User: What is the target?

Expert: It is hypoxanthine phosphoribosyltransferase from Spirochaetaceae, a purine salvage enzyme, though the sequence may represent just one domain.

User: Here are the starting sequences.

Target: MEKEDSSVFINDEGARYRLEEMISNEKVHGIVRGLADDISNRYREAGSVHLVGLLKGSFVFMADLIRAISIPVTVDFMAVTSYLGTESTGEVKILKELNEPIHGLNVVIVEDIIDTGLTLSKTLALLETRAPADLKVCTLLDKIDRRKTPIDIEFNGIVIPDEFIVGYGIDYQQRHRELDRIDRVKFL

Minibinder, 66 residues: NELKEEFIDAFDEVSEVFKDSEDEEDQKAYDKMQPLYYRIKDNGGDDEAMQEFIDLASQILEKKRQ

Predicted structure:
């Protein structure tokens, strides 16, 4: 059941909007615990798992996820973009490289949300060339209706409709990242 | 329909180029385009508004390629 926030917000351009609860605090944390259990079970015999968070929106999800995983976890972060002008081909550009090599590691890429999958698909192809022992994807939110290229999502939190959302690290003009739930943005 | 597909594709291309860019002007461009897309989509996708969005997306993508 959706809840409406009666507060009116104003963006940097003067447009007014409201927030409507889409996924409650309790449900978000339940999904995160479920994903953590699935990851723990998948890698229990290996004894550890290496999580690579894609910056910036995943940082809240990553923080809660690693505290809920019941096996040893190591963490790294990476930032990538698809940038037409730099490579002239629209290929992936690494903005922040991994601090540690992933060769031989069981790697799970952590995303807050997957939409078209285009940048992620290229990132996965790049990371495969670094010979991890395993390379899987975990996402909190899946906008499958926006998908343009297949992505194998081993740890899929929840499928959501194609709506403008904020909260749980996801922002609009740097606002609303601190919400402990996920809201949809509705312009007035 | 064909216009609606172009509207969606325009936003997908804008997202691919601008969403995670390190450039502050690119981030501002994305912050402008994302809400506009969803406002049009949420209001039923008026053809004129969709065409205006497509034209704007083309303009900012063309400028970026220069």
């Amino acid at each position: 059941m959706e809840k409406e926030d009666s507060s009116v917000f104003i963006n940097d351009e003067g447009a007014r909007y409201r927030l409507e609860e889409m996924i409650s605090n309790e449900k978000v944390h339940g999904i995160v615990r479920g994903l953590a259990d699935d990851i723990s079970n998948r890698y229990r015999e290996a004894g550890s798992v290496h999580l690579v968070g894609l910056l910036k929106g995943s940082f809240v999800f990553m923080a809660d996820l690693i505290r809920a995983i019941s096996i040893p976890v190591t963490v790294d972060f990476m930032a990538v973009t698809s940038y037409l002008g730099t490579e002239s081909t629209g290929e992936v550009k690494i903005l922040k490289e991994l601090n540690e090599p992933i060769h031989g590691l069981n790697v799970v890429i952590v995303e807050d949300i997957i939409d078209t999958g285009l940048t992620l698909s290229k990132t996965l192809a790049l990371l495969e060339t670094r010979a991890p022992a395993d390379l899987k994807v975990c996402t909190l939110l899946d906008k499958i209706d926006r998908r343009k290229t297949p992505i194998d999502i081993e740890f899929n939190g929840i499928v959501i409709p194609d709506e403008f959302i904020v909260g749980y690290g996801i922002d609009y003009q740097q606002r609303h990242r601190e919400l402990d739930r996920i809201d949809r943005v509705k312009f007035l | 329909n064909e216009l609606k597909e172009e509207f969606i594709d325009a936003f997908d291309e804008v997202s691919e180029v601008f969403k995670d860019s390190e450039d502050e002007e690119d981030q501002k461009a994305y912050d402008k385009m994302q809400p506009l897309y969803y406002r049009i989509k949420d209001n039923g996708g008026d053809d004129e508004a969709m065409q205006e969005f497509i034209d704007l997306a083309s303009q900012i993508l063309e400028k970026k390629r220069q």

Where do they meet?

Expert: The binder's helix 1 runs past the target's Ser82, Leu84, Thr116 and Leu118, and the basic Lys122, Arg146 and Lys148. Helix 2 covers the target's Asp162, Glu163, Phe164 and Phe187, and helix 3 reaches Leu84. All structures and binding outcomes here are computed predictions, with no assay behind them. Each candidate is compared with the reference, the best design so far, initially the starting one.

User: What do the binder replacements D31E and Y38F do?

Expert: They are predicted to be strongly deleterious. In the reference, binder Asp31 rests against target Gln173, while binder Tyr38 lies along target residues 162 to 164 and hydrogen bonds to Lys143 and Asp162. Phenylalanine lacks the hydroxyl for such bonds, which may contribute, but the candidate cannot be placed reliably, so its contacts are unknown.

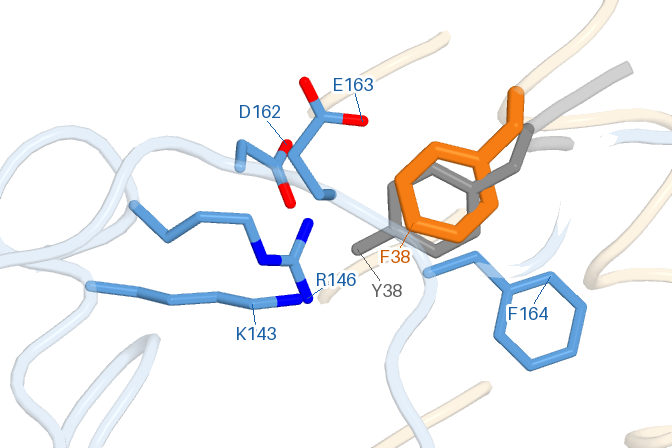
Y38F near target Lys143, Asp162 and Phe164, with the old side chain gray, the new one orange and target residues blue. Here and below, any dashes link polar atoms that lie close in one sampled model; the discussion ignores those that don't recur across predictions.

User: How about Y38F with D42S and K64A?

Expert: This candidate is a poorer predicted binder. Binder Phe38 keeps the ring's packing but loses the hydrogen bonds to target Lys143 and Asp162. Binder Ser42 gives up the salt bridge to target Lys186, and Ala64 only grazes target Leu84. Binder Glu16 also loses its bridge to target Lys122. The lost polar contacts probably outweigh those gained elsewhere.

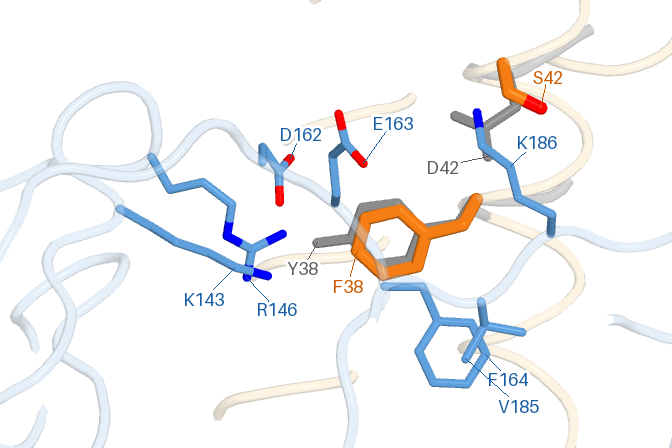
Y38F and D42S beside target Lys143, Asp162, Phe164 and Lys186.

User: What about F11Y, K41R and R65A?

Expert: Together they are predicted to be deleterious. Binder Tyr11 stays against target Arg146. Binder Arg41 keeps lysine's hydrogen bond to the target's Asp162 backbone and adds salt bridges to Asp162 and Glu163. However, neighboring Asp42 loses its bridge to target Lys186, and binder Ala65 hardly reaches target Leu84. New charge pairs need not mean a net gain.

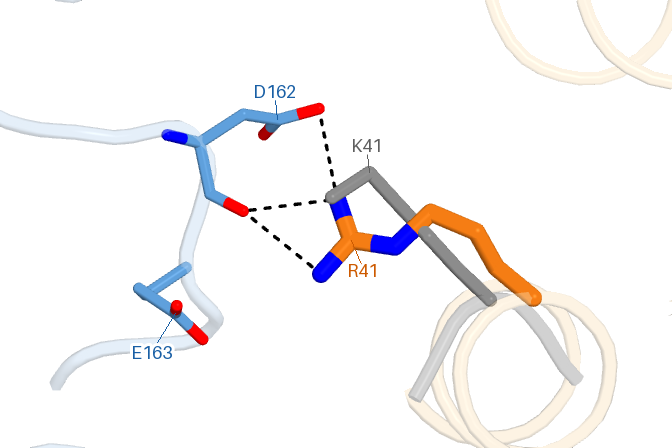
K41R with target Asp162 and Glu163.

User: How do D12E, E16H and R39V fare?

Expert: They make a poorer predicted binder. Binder Asp12 pairs with target Arg146 and Lys148 and touches Thr116, whereas the longer Glu12 keeps only Lys148. Binder His16 gains a backbone hydrogen bond with target Ser82 but lacks glutamate's bridge to Lys122. Binder Val39 still meets target Phe187. The lost charge pairs on helix 1 are a plausible cost.

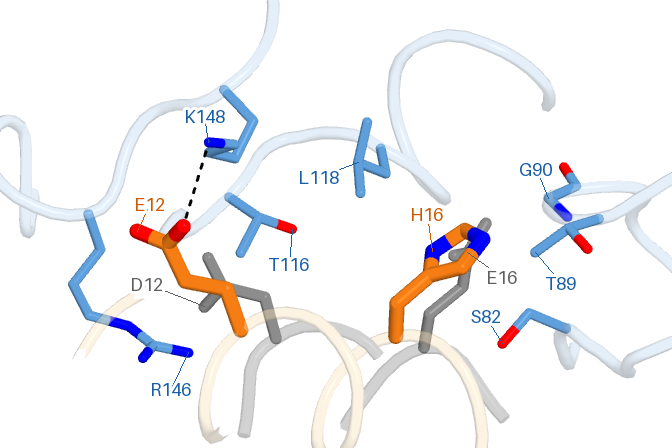
E16H and D12E among target Ser82, Leu118, Arg146 and Lys148.

User: And E16K alone?

Expert: That replacement is predicted to be deleterious. Binder Lys16 keeps target Leu118 and reaches Thr89, but loses both Ser82 and the salt bridge to Lys122. A positive charge probably suits this spot badly, with the target's own lysine nearby.

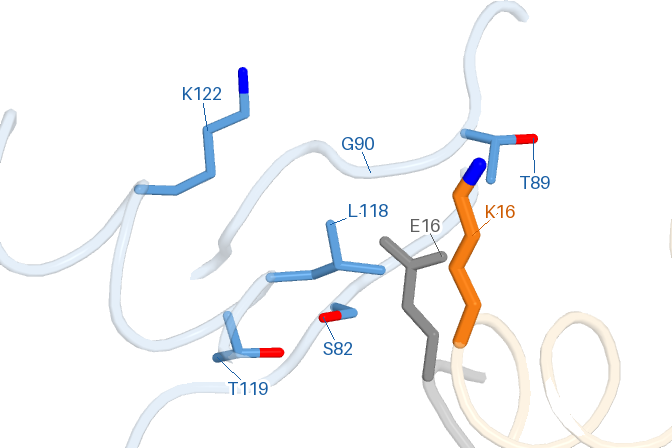
E16K near target Ser82, Thr89, Leu118 and Lys122.

User: What happens with P35M?

Expert: It gives a better predicted binder and becomes the reference. Binder Pro35, in helix 2, touches target Phe164, Tyr172 and Phe187. Methionine retains only Phe187, while binder Tyr37 gains a hydrogen bond to target Asp162. Proline cannot donate a backbone hydrogen bond, so the gain may come from a more regular helix, along with a flexible nonpolar side chain against an aromatic ring.

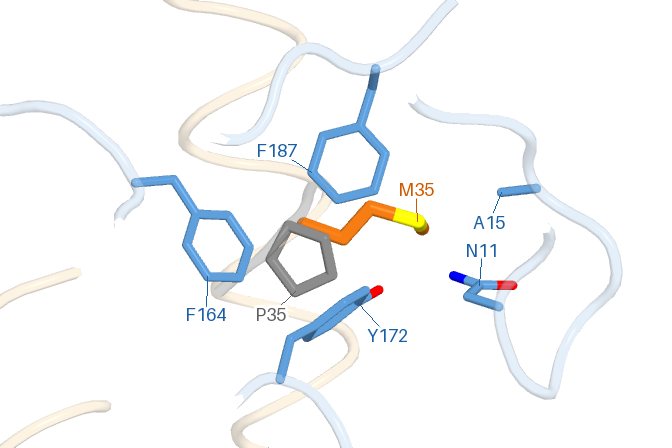
P35M beside target Phe164, Tyr172 and Phe187.

User: What comes of E22S and R39Y?

Expert: The pair is predicted to be deleterious. In the binder's loop, the short Ser22 nearly loses the contact that glutamate makes with target Leu95. Binder Tyr39 meets target Phe187, as arginine does, but binder Tyr37 loses its hydrogen bond to target Asp162. Either loss could matter.

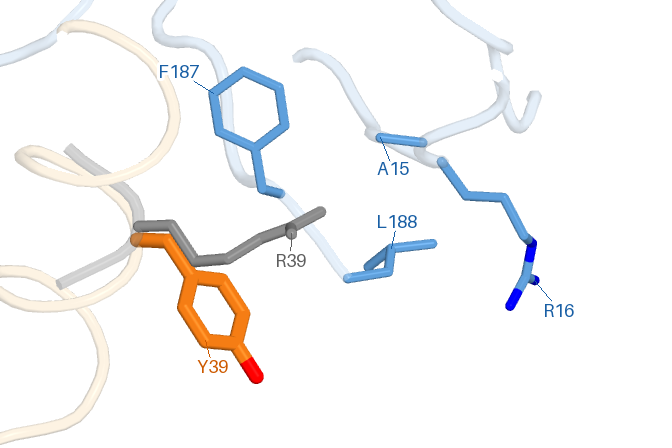
R39Y near target Phe187 and Leu188.

User: How about F11V with D20E?

Expert: The result is a poorer predicted binder. Binder Val11 lacks phenylalanine's contact with target Arg146, while binder Glu20 turns a glancing contact with target Thr81 into a backbone hydrogen bond. The binder shifts, breaking the salt bridges from its Asp9 to target Lys148 and from its Asp12 to target Arg146. A large ring at 11 may help seat helix 1.

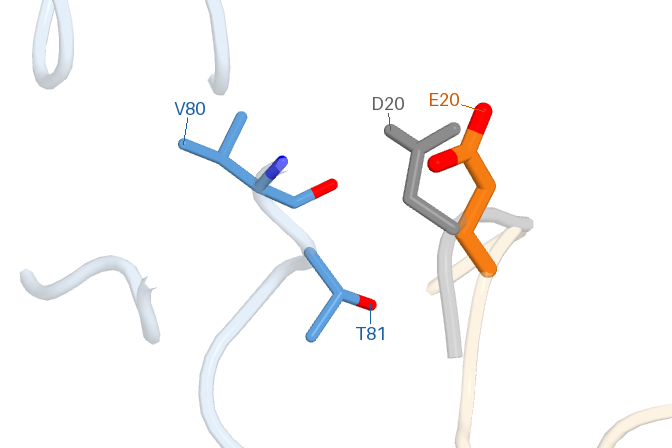
D20E alongside target Val80 and Thr81.

User: What do Y38L, K41A and D42E do?

Expert: They yield a much poorer predicted binder, with no dependable placement. Leucine removes both the ring and the hydroxyl that binder Tyr38 uses around target Lys143, Arg146 and Asp162. Alanine removes most of binder Lys41, which lies against target Asp162. Binder Glu42 lengthens an acid that pairs with target Lys186 but also sits near the like-charged Glu163. Any of these could contribute.

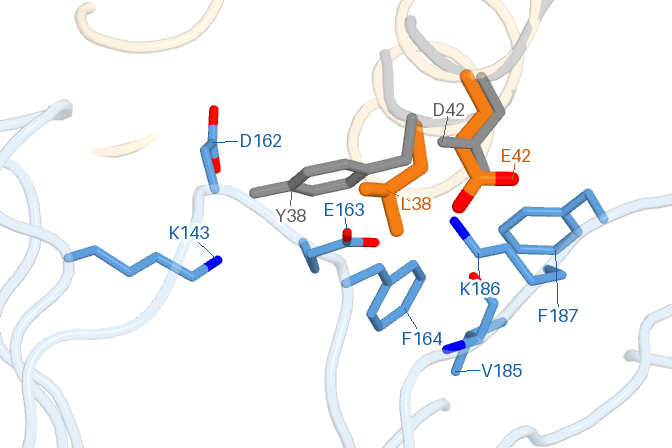
Y38L and D42E drawn on the reference pose, with target Lys143, Asp162, Glu163 and Lys186.

User: And E22D, R39F and K41Y?

Expert: This set is predicted to be strongly deleterious. It shortens the binder side chain touching target Leu95, and puts rings in place of the flexible, basic ones against target Phe187 and Asp162. Losing positive charge near an acidic loop may hurt, but the modelled complex is too uncertain to show a cause.

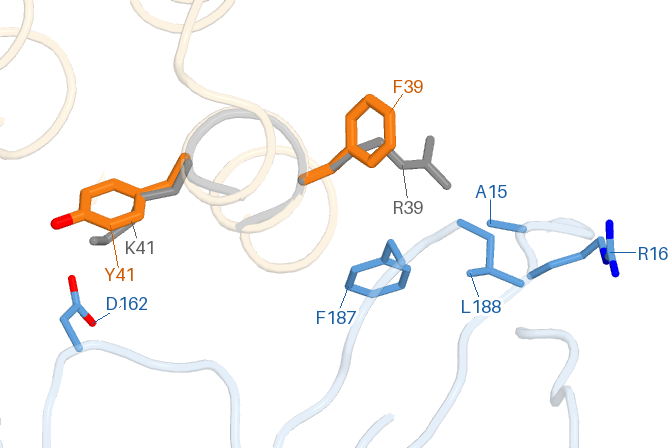
R39F and K41Y drawn on the reference pose, near target Asp162 and Phe187.

User: What is the effect of D12S and Q34E?

Expert: They are predicted to be neutral, so the reference stays. Binder Ser12 gives up its salt bridges, but hydrogen bonds to target Arg146 and still touches Lys148. Binder Glu34 lies against target Phe164, as glutamine does. A small polar residue at 12 may therefore substitute for the charge.

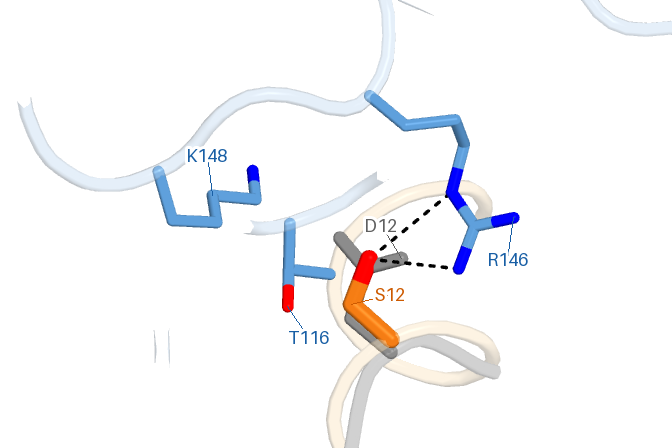
D12S with target Thr116, Arg146 and Lys148.

User: How do S15I and Q34K fare?

Expert: They are predicted to be beneficial, and both carry into the new reference. Binder Ser15 only brushes target Arg146, whereas the branched, nonpolar Ile15 settles against Thr116. Binder Lys34 keeps the contact with target Phe164. Target Arg146 gains hydrogen bonds with binder Ile8, through the backbone, and with binder Tyr37, which leaves target Asp162. Improved packing is plausible, though neither replacement is isolated.

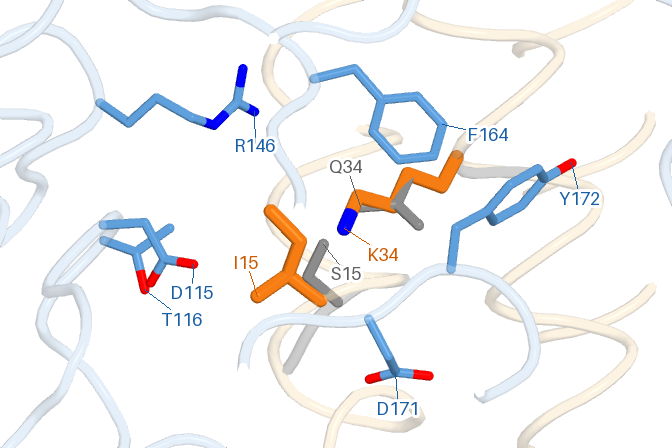
Q34K and S15I among target Thr116, Arg146, Phe164 and Tyr172.

User: What about Y37Q with K64Y?

Expert: That candidate is a far poorer predicted binder. In the reference, binder Tyr37 lies against target Arg146 and hydrogen bonds to it, while binder Lys64 has no lasting partner on the target. Losing the tyrosine seems the likelier cause, but without a reliable complex, the new ring at 64 cannot be excluded.

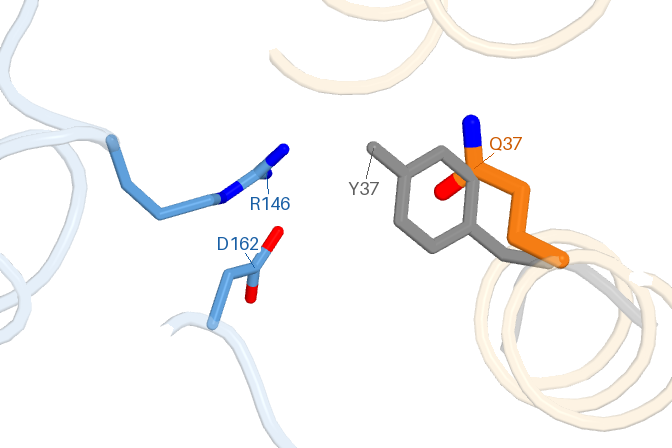
Y37Q near target Arg146 and Asp162.

User: And D9E by itself?

Expert: It is predicted to be neutral and is not kept. Binder Asp9 forms a salt bridge with target Lys148, while the longer glutamate makes no consistent contact. That bridge apparently contributes little.

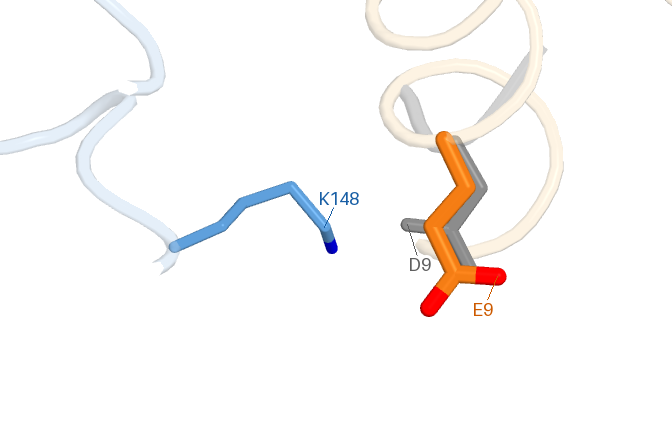
D9E beside target Lys148.

User: What happens with I15L, K64L and R65E?

Expert: The combination is predicted to be highly deleterious. Binder Leu15 leaves target Thr116 and only skims Arg146. Binder Leu64 gains contact with target Leu84, while position 65 has no stable partner before or after. Binder Ile8 loses its bond to target Arg146, and binder Asp31 leaves target Tyr172 and Gln173. Isoleucine's branching may fit better at 15, though the helix 3 replacements could also matter.

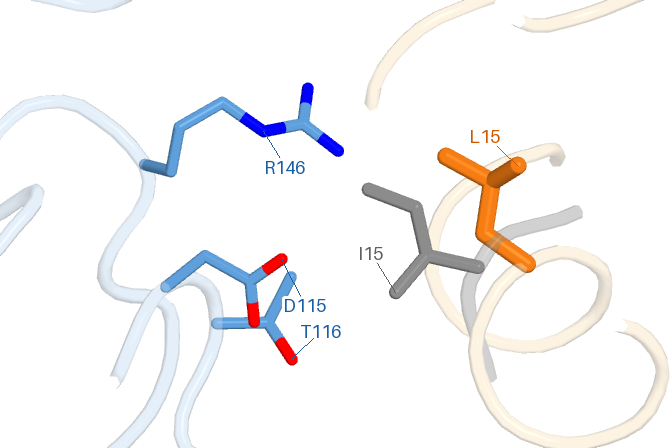
I15L near target Asp115, Thr116 and Arg146.

User: How about E22W, M35L and R39W?

Expert: They produce a much poorer predicted binder whose position is unresolved. In the reference, binder Glu22 touches target Leu95, binder Met35 and Arg39 meet target Phe187, and Arg39 hydrogen bonds to the target's Leu188 backbone. Bulky tryptophans and a branched leucine might crowd these spots, but there are no trustworthy new contacts to confirm it.

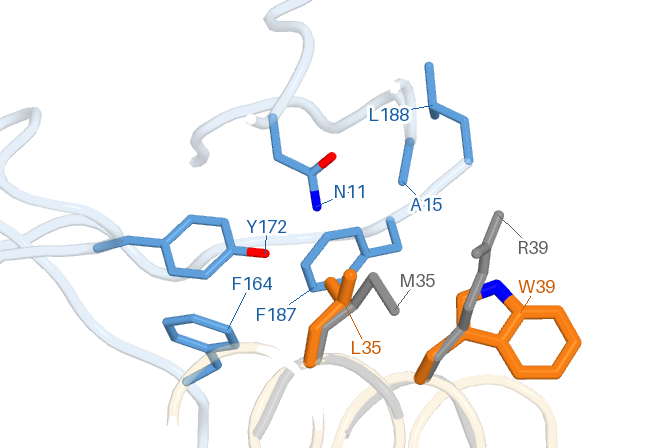
M35L and R39W drawn on the reference pose, near target Phe164, Phe187 and Leu188.

User: What do F11W, E13M and E16F do?

Expert: They give a better predicted binder, which becomes the reference. Binder Phe16 forgoes glutamate's salt bridge and nestles among target Ser82, Leu84, Gly90, Leu118 and Lys122. Binder Trp11 touches target Arg146 more lightly than phenylalanine does, and binder Met13 just reaches target Leu84. Binder Ile8 and Tyr37 lose their bonds to target Arg146, with Tyr37 returning to Asp162. Broad nonpolar packing at 16, which histidine and lysine do not achieve, is the likeliest benefit, although it is not isolated.

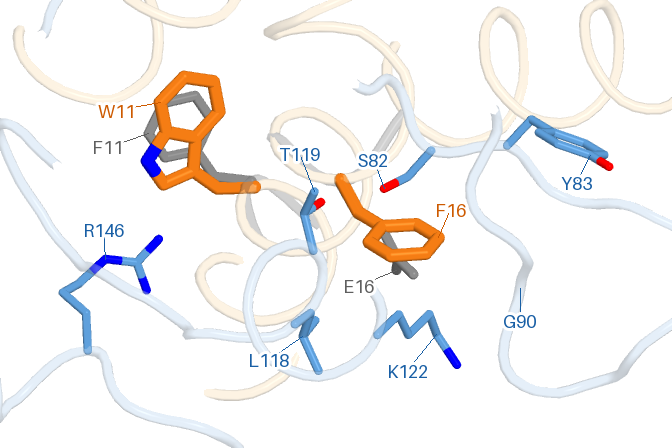
E16F and F11W with target Ser82, Gly90, Leu118, Lys122 and Arg146.

User: And D20E alone?

Expert: It is predicted to be neutral, leaving the reference unchanged. Either acid in the binder's loop rests against target Thr81. This suggests that F11V drives the decline when the two are paired, though that involves an earlier reference.

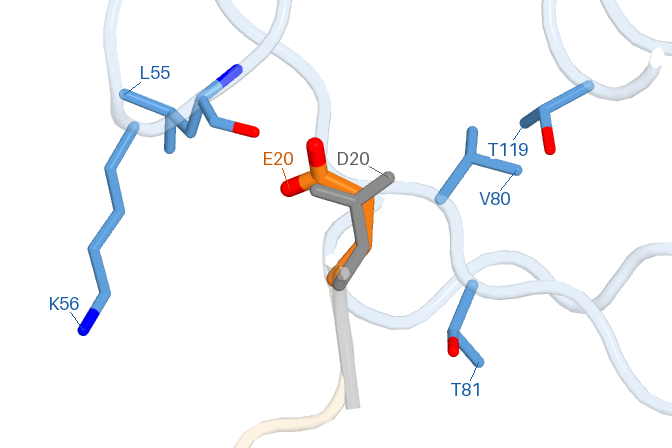
D20E near target Val80, Thr81 and Thr119.

User: Which design is best overall?

Expert: The one carrying F11W, E13M, S15I, E16F, Q34K and P35M. It is a far better predicted binder than the start, with a confidently modelled interface.

Its sequence is: NELKEEFIDAWDMVIFVFKDSEDEEDQKAYDKMKMLYYRIKDNGGDDEAMQEFIDLASQILEKKRQ

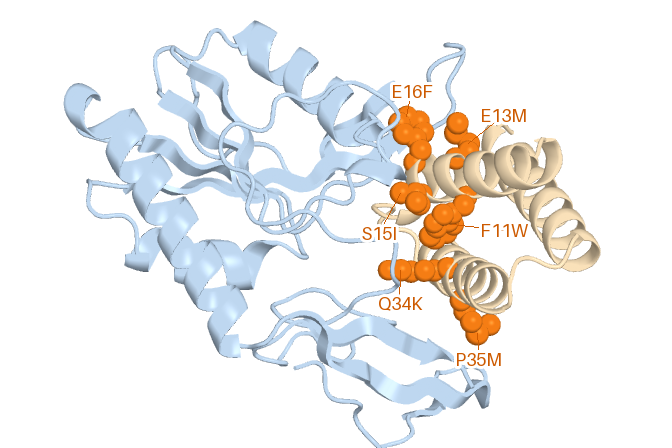
The final complex, with the target pale blue, the binder pale orange and side chains that differ from the start as orange spheres.

User: What does this target want from a binder?

Expert: On the binder's helix 1, the predictions favor phenylalanine at 16 against target Leu84 and Leu118, aspartate or serine at 12 facing target Arg146 and Lys148, and a large ring at 11. Isoleucine at 15 is also favored, although it has no firm contact in the final model.

On helix 2, they favor methionine over proline at 35, against target Phe187, and tyrosines at 37 and 38 for hydrogen bonding around target Asp162. They also support keeping binder Arg39 by target Phe187, Lys41 by target Asp162 and Asp42 by target Lys186, plus the loop's Glu22 against target Leu95. Binder positions 9 and 20 accept either acid, and 34 tolerates either charge.

The predictions disfavor lysine at binder position 16, removing either tyrosine, and rings at 39 or 41. Most of these preferences come from combined replacements; the most direct evidence is for methionine at 35 and against lysine at 16.